# Reading a minibinder's interface with a DUF1465 family protein

The starting design is a 65-residue minibinder with two helices joined by a short loop. Both helices lie against a largely helical surface of the target, a DUF1465 family protein from Phenylobacterium sp. Every structure and binding outcome here is computed, and none comes from an experiment.

Target sequence: MSPGANPELAERPGILVDRAATELFDRTFREGMDLVAEVAAHLDGIGRLDTRRMSREMASDCIAESMRLTTRLMKIASWLLLQRALREGEISPAAAADPRYRLGKFTSHPPSPRVPESLATFSRRVDRLFERVCRMDRFTYAPLEVPANPVGRQLDRLRSAFPS

Starting design: MKKKKKKKLSKKFEKVLEEFKAIVDYNAEAIELLGNDELYKDYEELKDELREFFSLLVEIRKKKK

The predicted pose of the binder on its target:
Amino acid sequence: MSPGANPELAERPGILVDRAATELFDRTFREGMDLVAEVAAHLDGIGRLDTRRMSREMASDCIAESMRLTTRLMKIASWLLLQRALREGEISPAAAADPRYRLGKFTSHPPSPRVPESLATFSRRVDRLFERVCRMDRFTYAPLEVPANPVGRQLDRLRSAFPS
Amino acid sequence: MKKKKKKKLSKKFEKVLEEFKAIVDYNAEAIELLGNDELYKDYEELKDELREFFSLLVEIRKKKK
Repeated sequence: MSPGANPELAERPGILVDRAATELFDRTFREGMDLVAEVAAHLDGIGRLDTRRMSREMASDCIAESMRLTTRLMKIASWLLLQRALREGEISPAAAADPRYRLGKFTSHPPSPRVPESLATFSRRVDRLFERVCRMDRFTYAPLEVPANPVGRQLDRLRSAFPS
Repeated sequence: MKKKKKKKLSKKFEKVLEEFKAIVDYNAEAIELLGNDELYKDYEELKDELREFFSLLVEIRKKKK
């Protein structure tokens, strides 16, 4: 029970249940699925790239960047599809909360300056979406914490002294 | 109604899986052309992630049956 001051202390894990939050998830889901398709189409075009006209170092950077952004994109897609399955009742809240599905902290990996701008743009878009999804994961599954607000802390002390 | 939503979600999973498989195949071809052993470690991580994605699809499909 919140001490009358801050309903955010009682946030529910795992599911956004109001209409605005559901619409935000639906947009994020669509953005993620669209980005998968865009990257797939772009890399299919790059498959005809003549790496013999690149230095060996430049070509290596491009392939490494391609693999790195794709690994992150798969983590994004997996998380979004898992959450969609949860919202549709295809997986239990306990199963979706399993630590194996946590994304952890976002770490920025700027693309090498040797990669083409078109690939660098995709990498930045994937990193931006990954950062957002990581924040959503942490918000959804983070442990409940006491507020730093001194007033809220005093009310929590009173509640602890008189358990419901 | 639930069966229609599950089929639609499973079809979305399968489409995404096919797109990721195509990307992984592209990277495998590119690595062989370059002959760079360092890239194989990154490639193994990519394959591991694809396997985890597929495992999620299988897990969601099995729940109904």

The binder's first helix runs past the target's Val36, Ala40 and Ile63, and its second returns along the target's Met67, Met74 and Leu81. Each step makes one edit to the working design, the best so far, and is compared with it.

## Along the two helices

Early in the first helix, the binder's Phe13 rests against the target's Leu81. Is the F13E variant predicted to be a stronger binder?

Yes, stronger, and it becomes the working design. Glu13 only grazes Leu81, but elsewhere the binder's Ile23 reaches the target's Val39, its Tyr26 meets the target's Leu43, and its Arg61 forms a salt bridge with the target's Glu90. Removing the bulky ring may let the helices settle better. An acid may also suit the binder's lysine-rich N-terminal region.

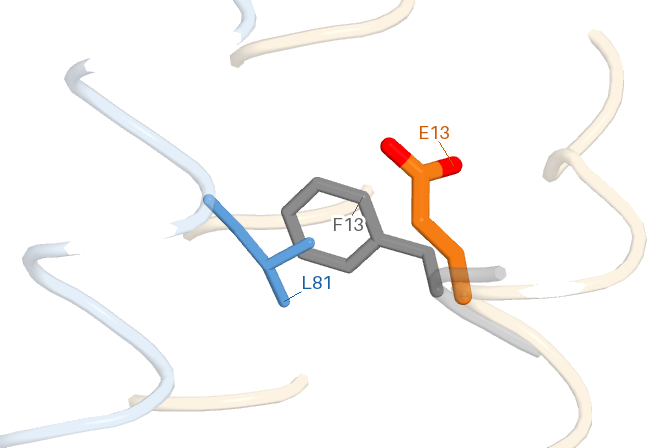
F13E beside the target's Leu81, with the old side chain in gray, the new one in orange and target residues in blue. The close-ups each come from a single predicted structure, whose polar contacts are dashed; the text goes by what most predictions agree on, which may be fewer bonds.

The binder's Glu52, in the second helix, pairs with the target's Arg100 in the starting design but has no lasting contact in the working design. True or false: E52D weakens predicted binding.

False; it barely shifts. Asp52 also finds no steady partner, so shortening this acid probably costs little. The edit is not kept.

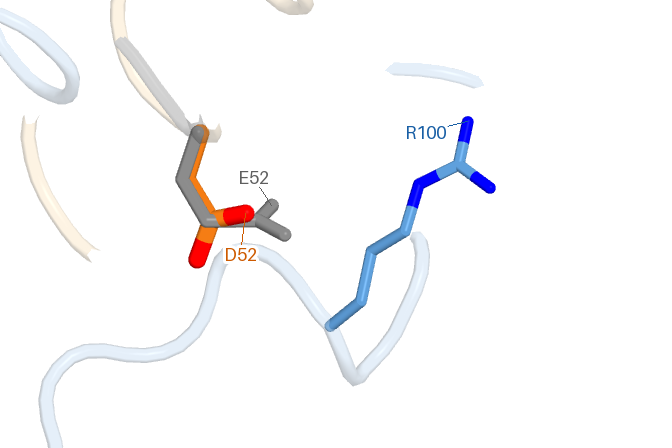
E52D shown with the target's Arg100.

Nearby, the binder's Leu50 lies against the target's Met74. If L50K went into the binder, would the modelled complex be more or less stable?

Much less stable, and the edit is rejected. Lys50 still touches Met74, but the binder's Leu46 loses that residue, and its Lys12 leaves the target's Phe29 and Met33. The likely cause is a charge placed in a greasy region, where it gives up water without gaining a partner. It may also disturb packing between the binder's own helices.

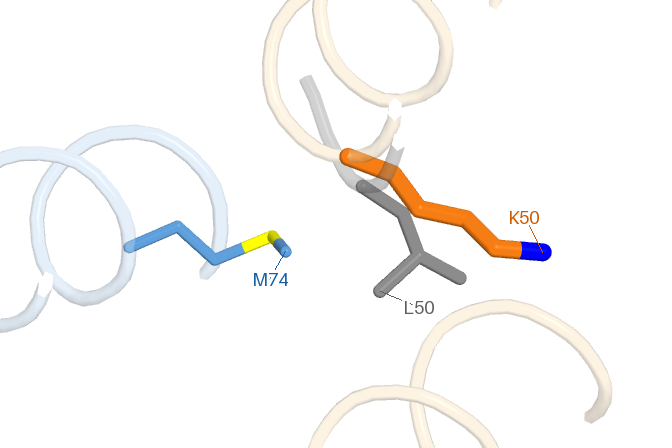
L50K next to the target's Met74.

Late in the first helix, the binder's Ile31 contacts the target's Ile63 and Met67. Is the I31E variant expected to bind more strongly?

No, it is predicted to be weaker, so Ile31 stays. Glu31 keeps Met67 but loses Ile63, and the binder's Leu39 comes away from Met67. A carboxylate is probably a poor match for this nonpolar patch.

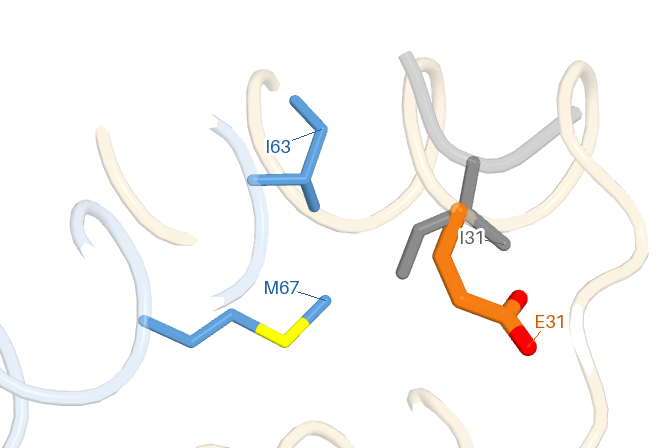
I31E with the target's Ile63 and Met67.

## The second helix

The binder's Glu52 still has no steady partner on the target. True or false: E52Q, which removes its charge, makes a weaker binder in the model.

False; predicted binding is about the same, and Glu52 remains. Gln52 makes no lasting contact either. Together with the aspartate result, this suggests that neither length nor charge matters much here.

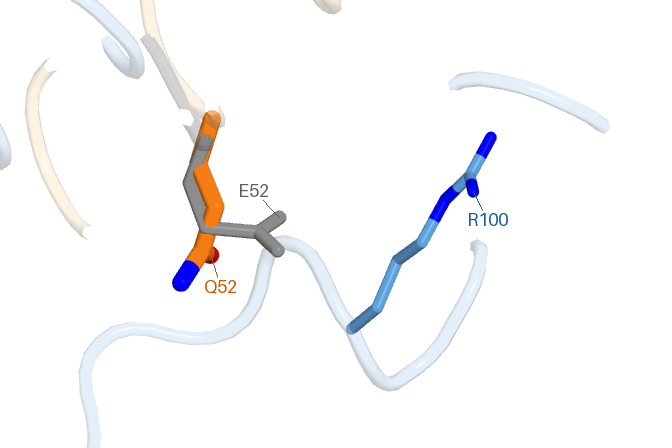
E52Q shown with the target's Arg100.

The binder's Leu46 sits against the target's Met67, Thr70 and Met74. With L46T, would the predicted complex be more or less stable?

About equally stable, and the edit is set aside. Thr46 retains Thr70, loses Met74, and hydrogen bonds to the target's Thr71 and the backbone of Met67. Those polar bonds may make up for the lost hydrophobic surface.

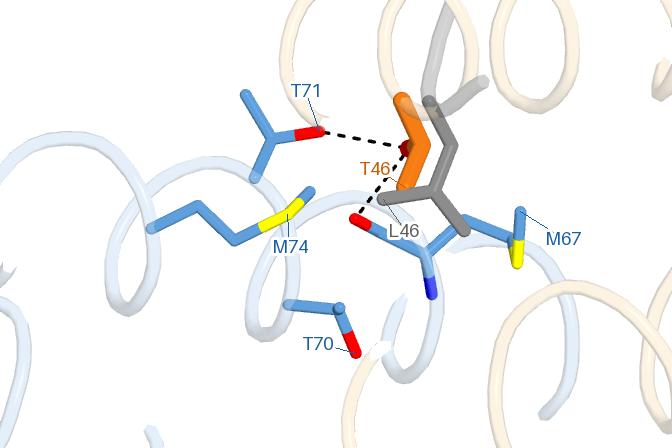
L46T among the target's Met67, Thr70, Thr71 and Met74.

Farther along, the binder's Glu59 just brushes the target's Ile91 and Tyr101. Is the E59D variant a stronger binder by prediction?

No, it binds about as well in the model and is not adopted. Asp59 forms a salt bridge with the target's Arg100, but the binder's positive Lys63 also comes close to that arginine. Attraction and repulsion may offset each other, and ion pairs near water often contribute little anyway.

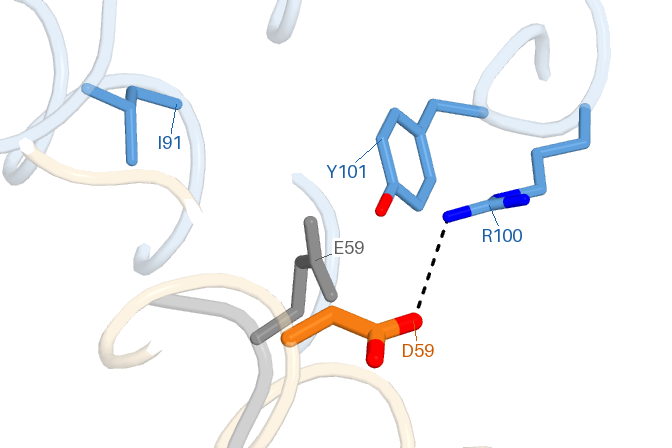
E59D near the target's Ile91, Arg100 and Tyr101.

The binder's Leu56 nestles against the target's Ser78, Leu82 and Tyr101. True or false: L56N lowers the expected affinity.

False; it hardly moves, and Leu56 stays. Asn56 gives up Leu82, keeps Tyr101 and hydrogen bonds to Ser78. This partly polar site seems able to accept either a nonpolar side chain or a neutral one that can bond with the serine.

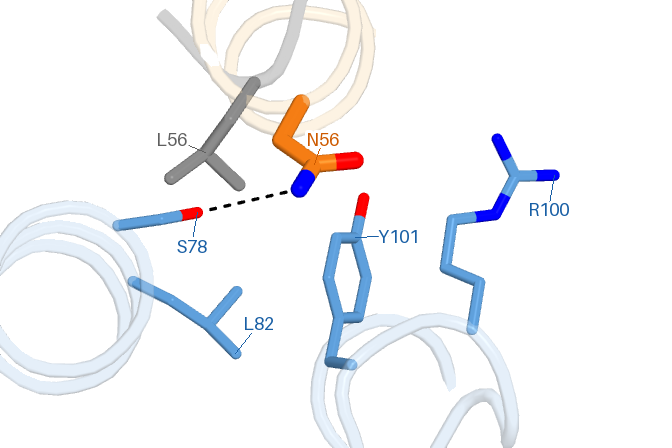
L56N with the target's Ser78, Leu82, Arg100 and Tyr101.

## Around the target's Met67 and Glu90

In the first helix, the binder's Asn27 hydrogen bonds to the target's Ser66 and touches its Met67. If N27I went in, would the computed complex be more or less stable?

More stable, and N27I joins F13E in the working design. Ile27 lacks the hydrogen bond but packs against both residues, while the binder's Leu34 gains contact with the target's Arg56. Isoleucine probably extends the hydrophobic cover over Met67, and it favors a helix more than asparagine does. Together these may outweigh the lost bond.

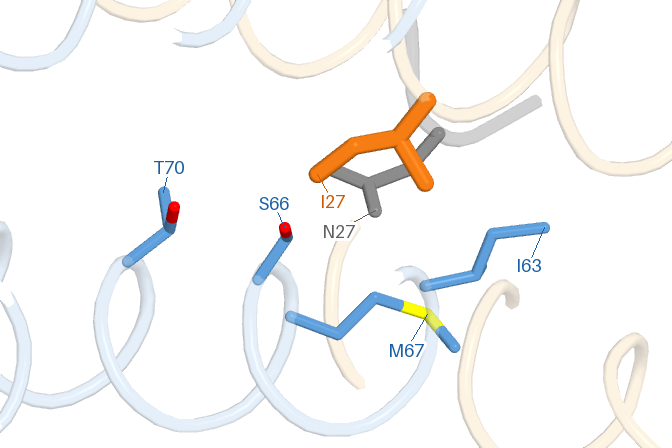
N27I amid the target's Ile63, Ser66, Met67 and Thr70.

Near the C-terminus, the binder's Lys63 touches the target's Ile91 and Ala95 and sits close to its like-charged Arg100. Is the K63Q variant predicted to bind more tightly?

No, about as well, so it is not carried forward. Gln63 removes the charge conflict and keeps Ile91, but loses Ala95. Either the repulsion is mild or the lost packing cancels the relief.

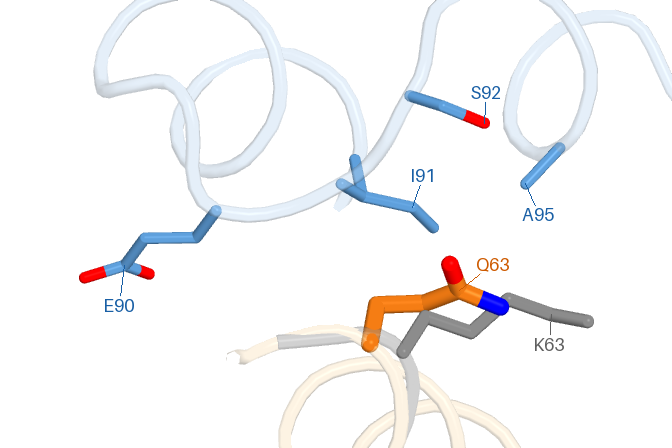
K63Q beside the target's Glu90, Ile91, Ser92 and Ala95.

Early in the second helix, the binder's Asp42 leans on the target's Met67. True or false: D42E is predicted to weaken binding.

False; little changes, and Asp42 stays. Glu42 makes the same contact, so the extra length apparently reaches nothing useful.

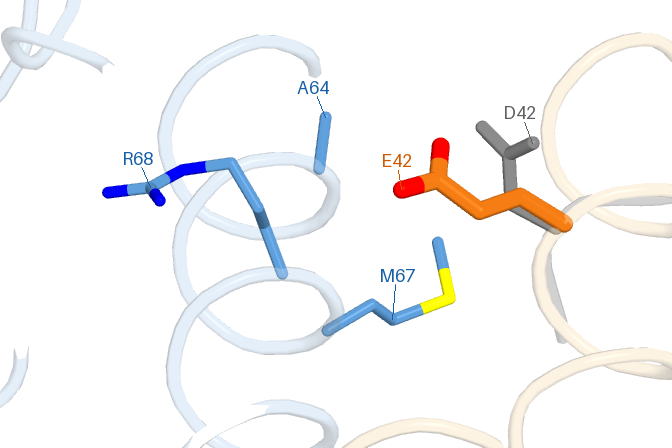
D42E with the target's Ala64, Met67 and Arg68.

The binder's Lys64, next to last in the chain, only skims the target's Glu90. Would K64S leave the modelled complex more or less stable?

About equally stable, and the edit is dropped. Ser64 lies against Glu90. The lysine forms no steady salt bridge there, which may be why its charge is not missed.

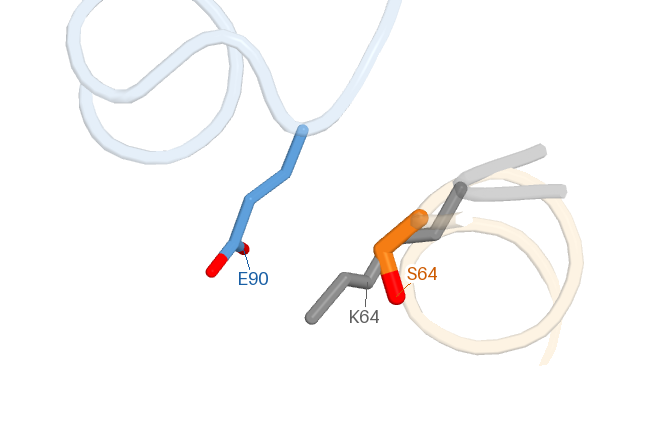
K64S near the target's Glu90.

The binder's Ile31 still covers the target's Ile63 and Met67. Is the I31V variant a stronger binder in the model?

No, its predicted binding is about the same, and Ile31 is retained. Val31 barely reaches either residue. Since valine is tolerated and glutamate is not, avoiding a negative charge here seems to matter more than filling the space.

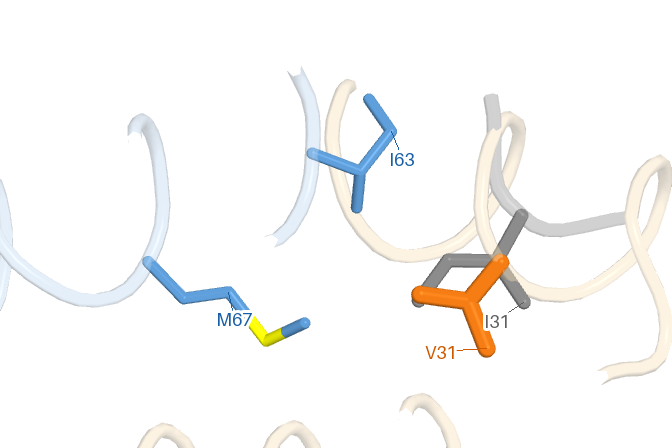
I31V with the target's Ile63 and Met67.

In the N-terminal loop, the binder's Leu9 now has no steady hold on the target. True or false: L9H reduces predicted affinity.

False; it stays about level, and the edit is left out. His9 meets the target's Arg84 and Glu88 and hydrogen bonds to its Glu90. However, the binder's Arg61 loses its salt bridge to Glu90, and its Glu13 comes near that like charge. The edit may simply trade one interaction for another.

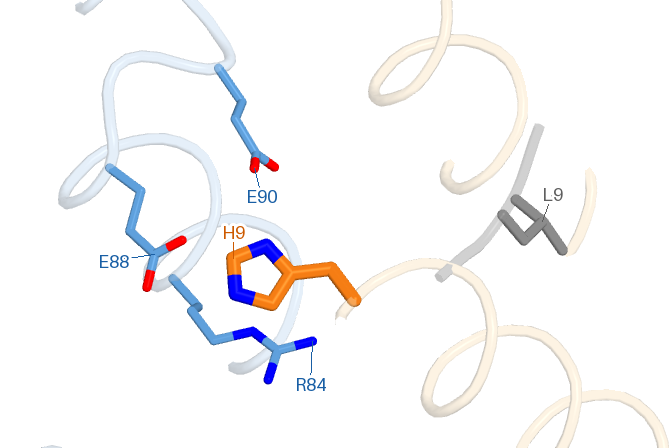
L9H with the target's Arg84, Glu88 and Glu90, the old binder laid onto the new pose.

## The first helix and the turn

The binder's Tyr26 lies on the target's Leu43 and Asp44. With Y26K, would the computed complex be more or less stable?

About equally stable, so Tyr26 stays. Lys26 loses Leu43 but forms a salt bridge with Asp44. Unlike the lysine at binder position 50, this one has an acidic partner, which plausibly compensates for the missing ring.

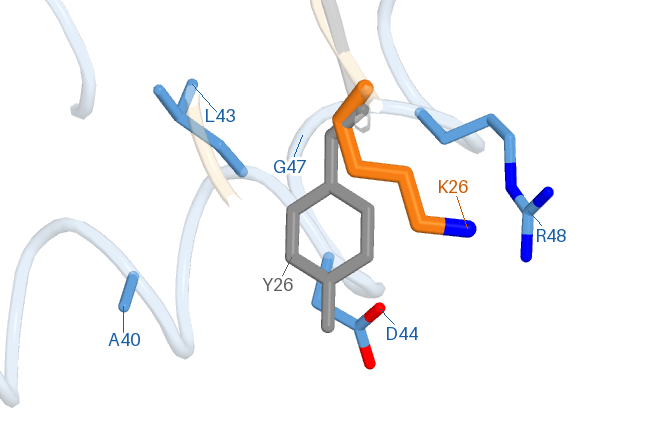
Y26K near the target's Ala40, Leu43, Asp44, Gly47 and Arg48.

The binder's Val24 makes only glancing contact with the target's Met74. Is the V24N variant expected to be a stronger binder?

No, it is predicted to bind about as well and is not kept. Asn24 has no steady target contact, suggesting that this position adds little to the interface directly.

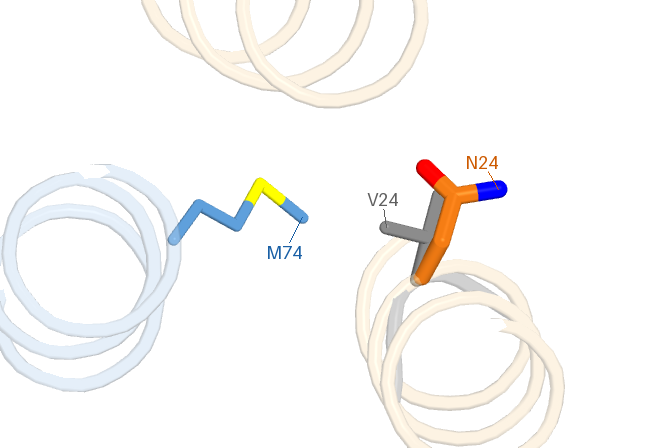
V24N shown with the target's Met74.

At the end of the first helix, the binder's Leu33 has no lasting partner on the target. True or false: L33M makes the modelled binding weaker.

False; it scarcely changes, and Leu33 remains. The longer methionine just reaches the target's Thr51, probably too lightly to matter.

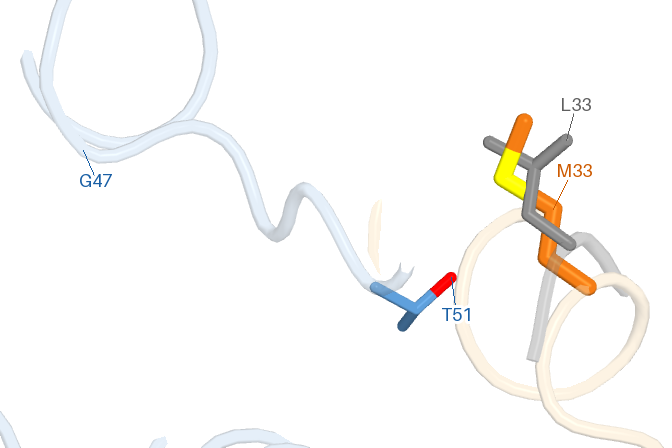
L33M near the target's Gly47 and Thr51.

Just past the turn, the binder's Leu39 packs against the target's Ile63 and Met67. If L39F went in, would the predicted complex be more or less stable?

About equally stable, and the edit is not taken up. Phe39 keeps both contacts and adds the target's Ser60 and Ala64. Meanwhile the binder's Ile31 loses Met67, and its Leu34 and Asn36 lose Ser60. The ring seems to gain ground at its neighbors' expense.

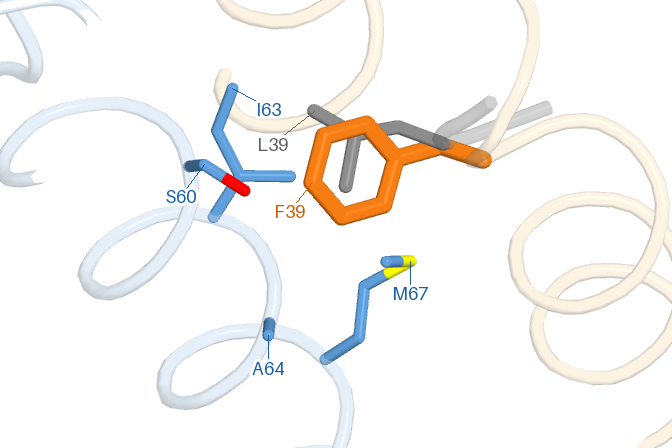
L39F against the target's Ser60, Ile63, Ala64 and Met67.

## What the target asks of a binder

The best design overall carries F13E and N27I. It is predicted to bind far better than the starting design, and its interface is modelled with confidence.

Final design: MKKKKKKKLSKKEEKVLEEFKAIVDYIAEAIELLGNDELYKDYEELKDELREFFSLLVEIRKKKK

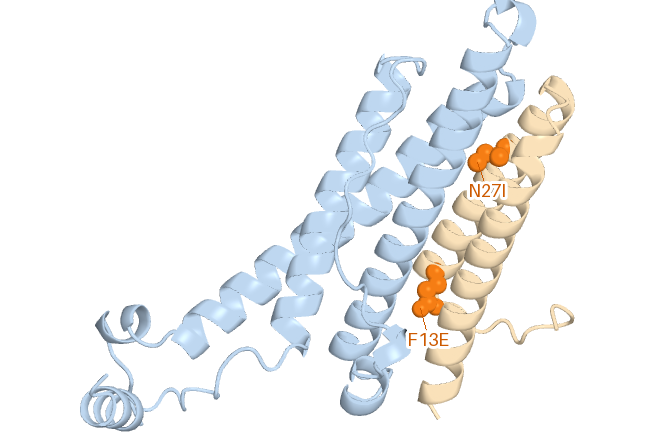
The whole final complex, with the target in pale blue, the binder in pale orange and the side chains that differ from the start as orange spheres.

The predictions favor a hydrophobic band along both binder helices. Binder positions 27, 31, 34 and 39 cover the region around the target's Ile63 and Met67, with isoleucine preferred to asparagine at 27 and either isoleucine or valine serving at 31. The binder's Leu50 suits the target's Met74. The binder's Phe20, Ile23 and Phe53 also pack broadly against the target, though no edit tests them. Position 13 is an exception, where glutamate is favored over phenylalanine.

Polar side chains appear acceptable where the target offers a partner, as with threonine at binder position 46, asparagine at 56 and lysine at 26, but none of these improves predicted binding. The edits tried at peripheral binder positions, including 9, 33, 52, 59, 63 and 64, make little difference, even when they add a hydrogen bond or salt bridge.

What the predictions disfavor is an unpaired charge within the hydrophobic band: glutamate at binder position 31 and, above all, lysine at 50.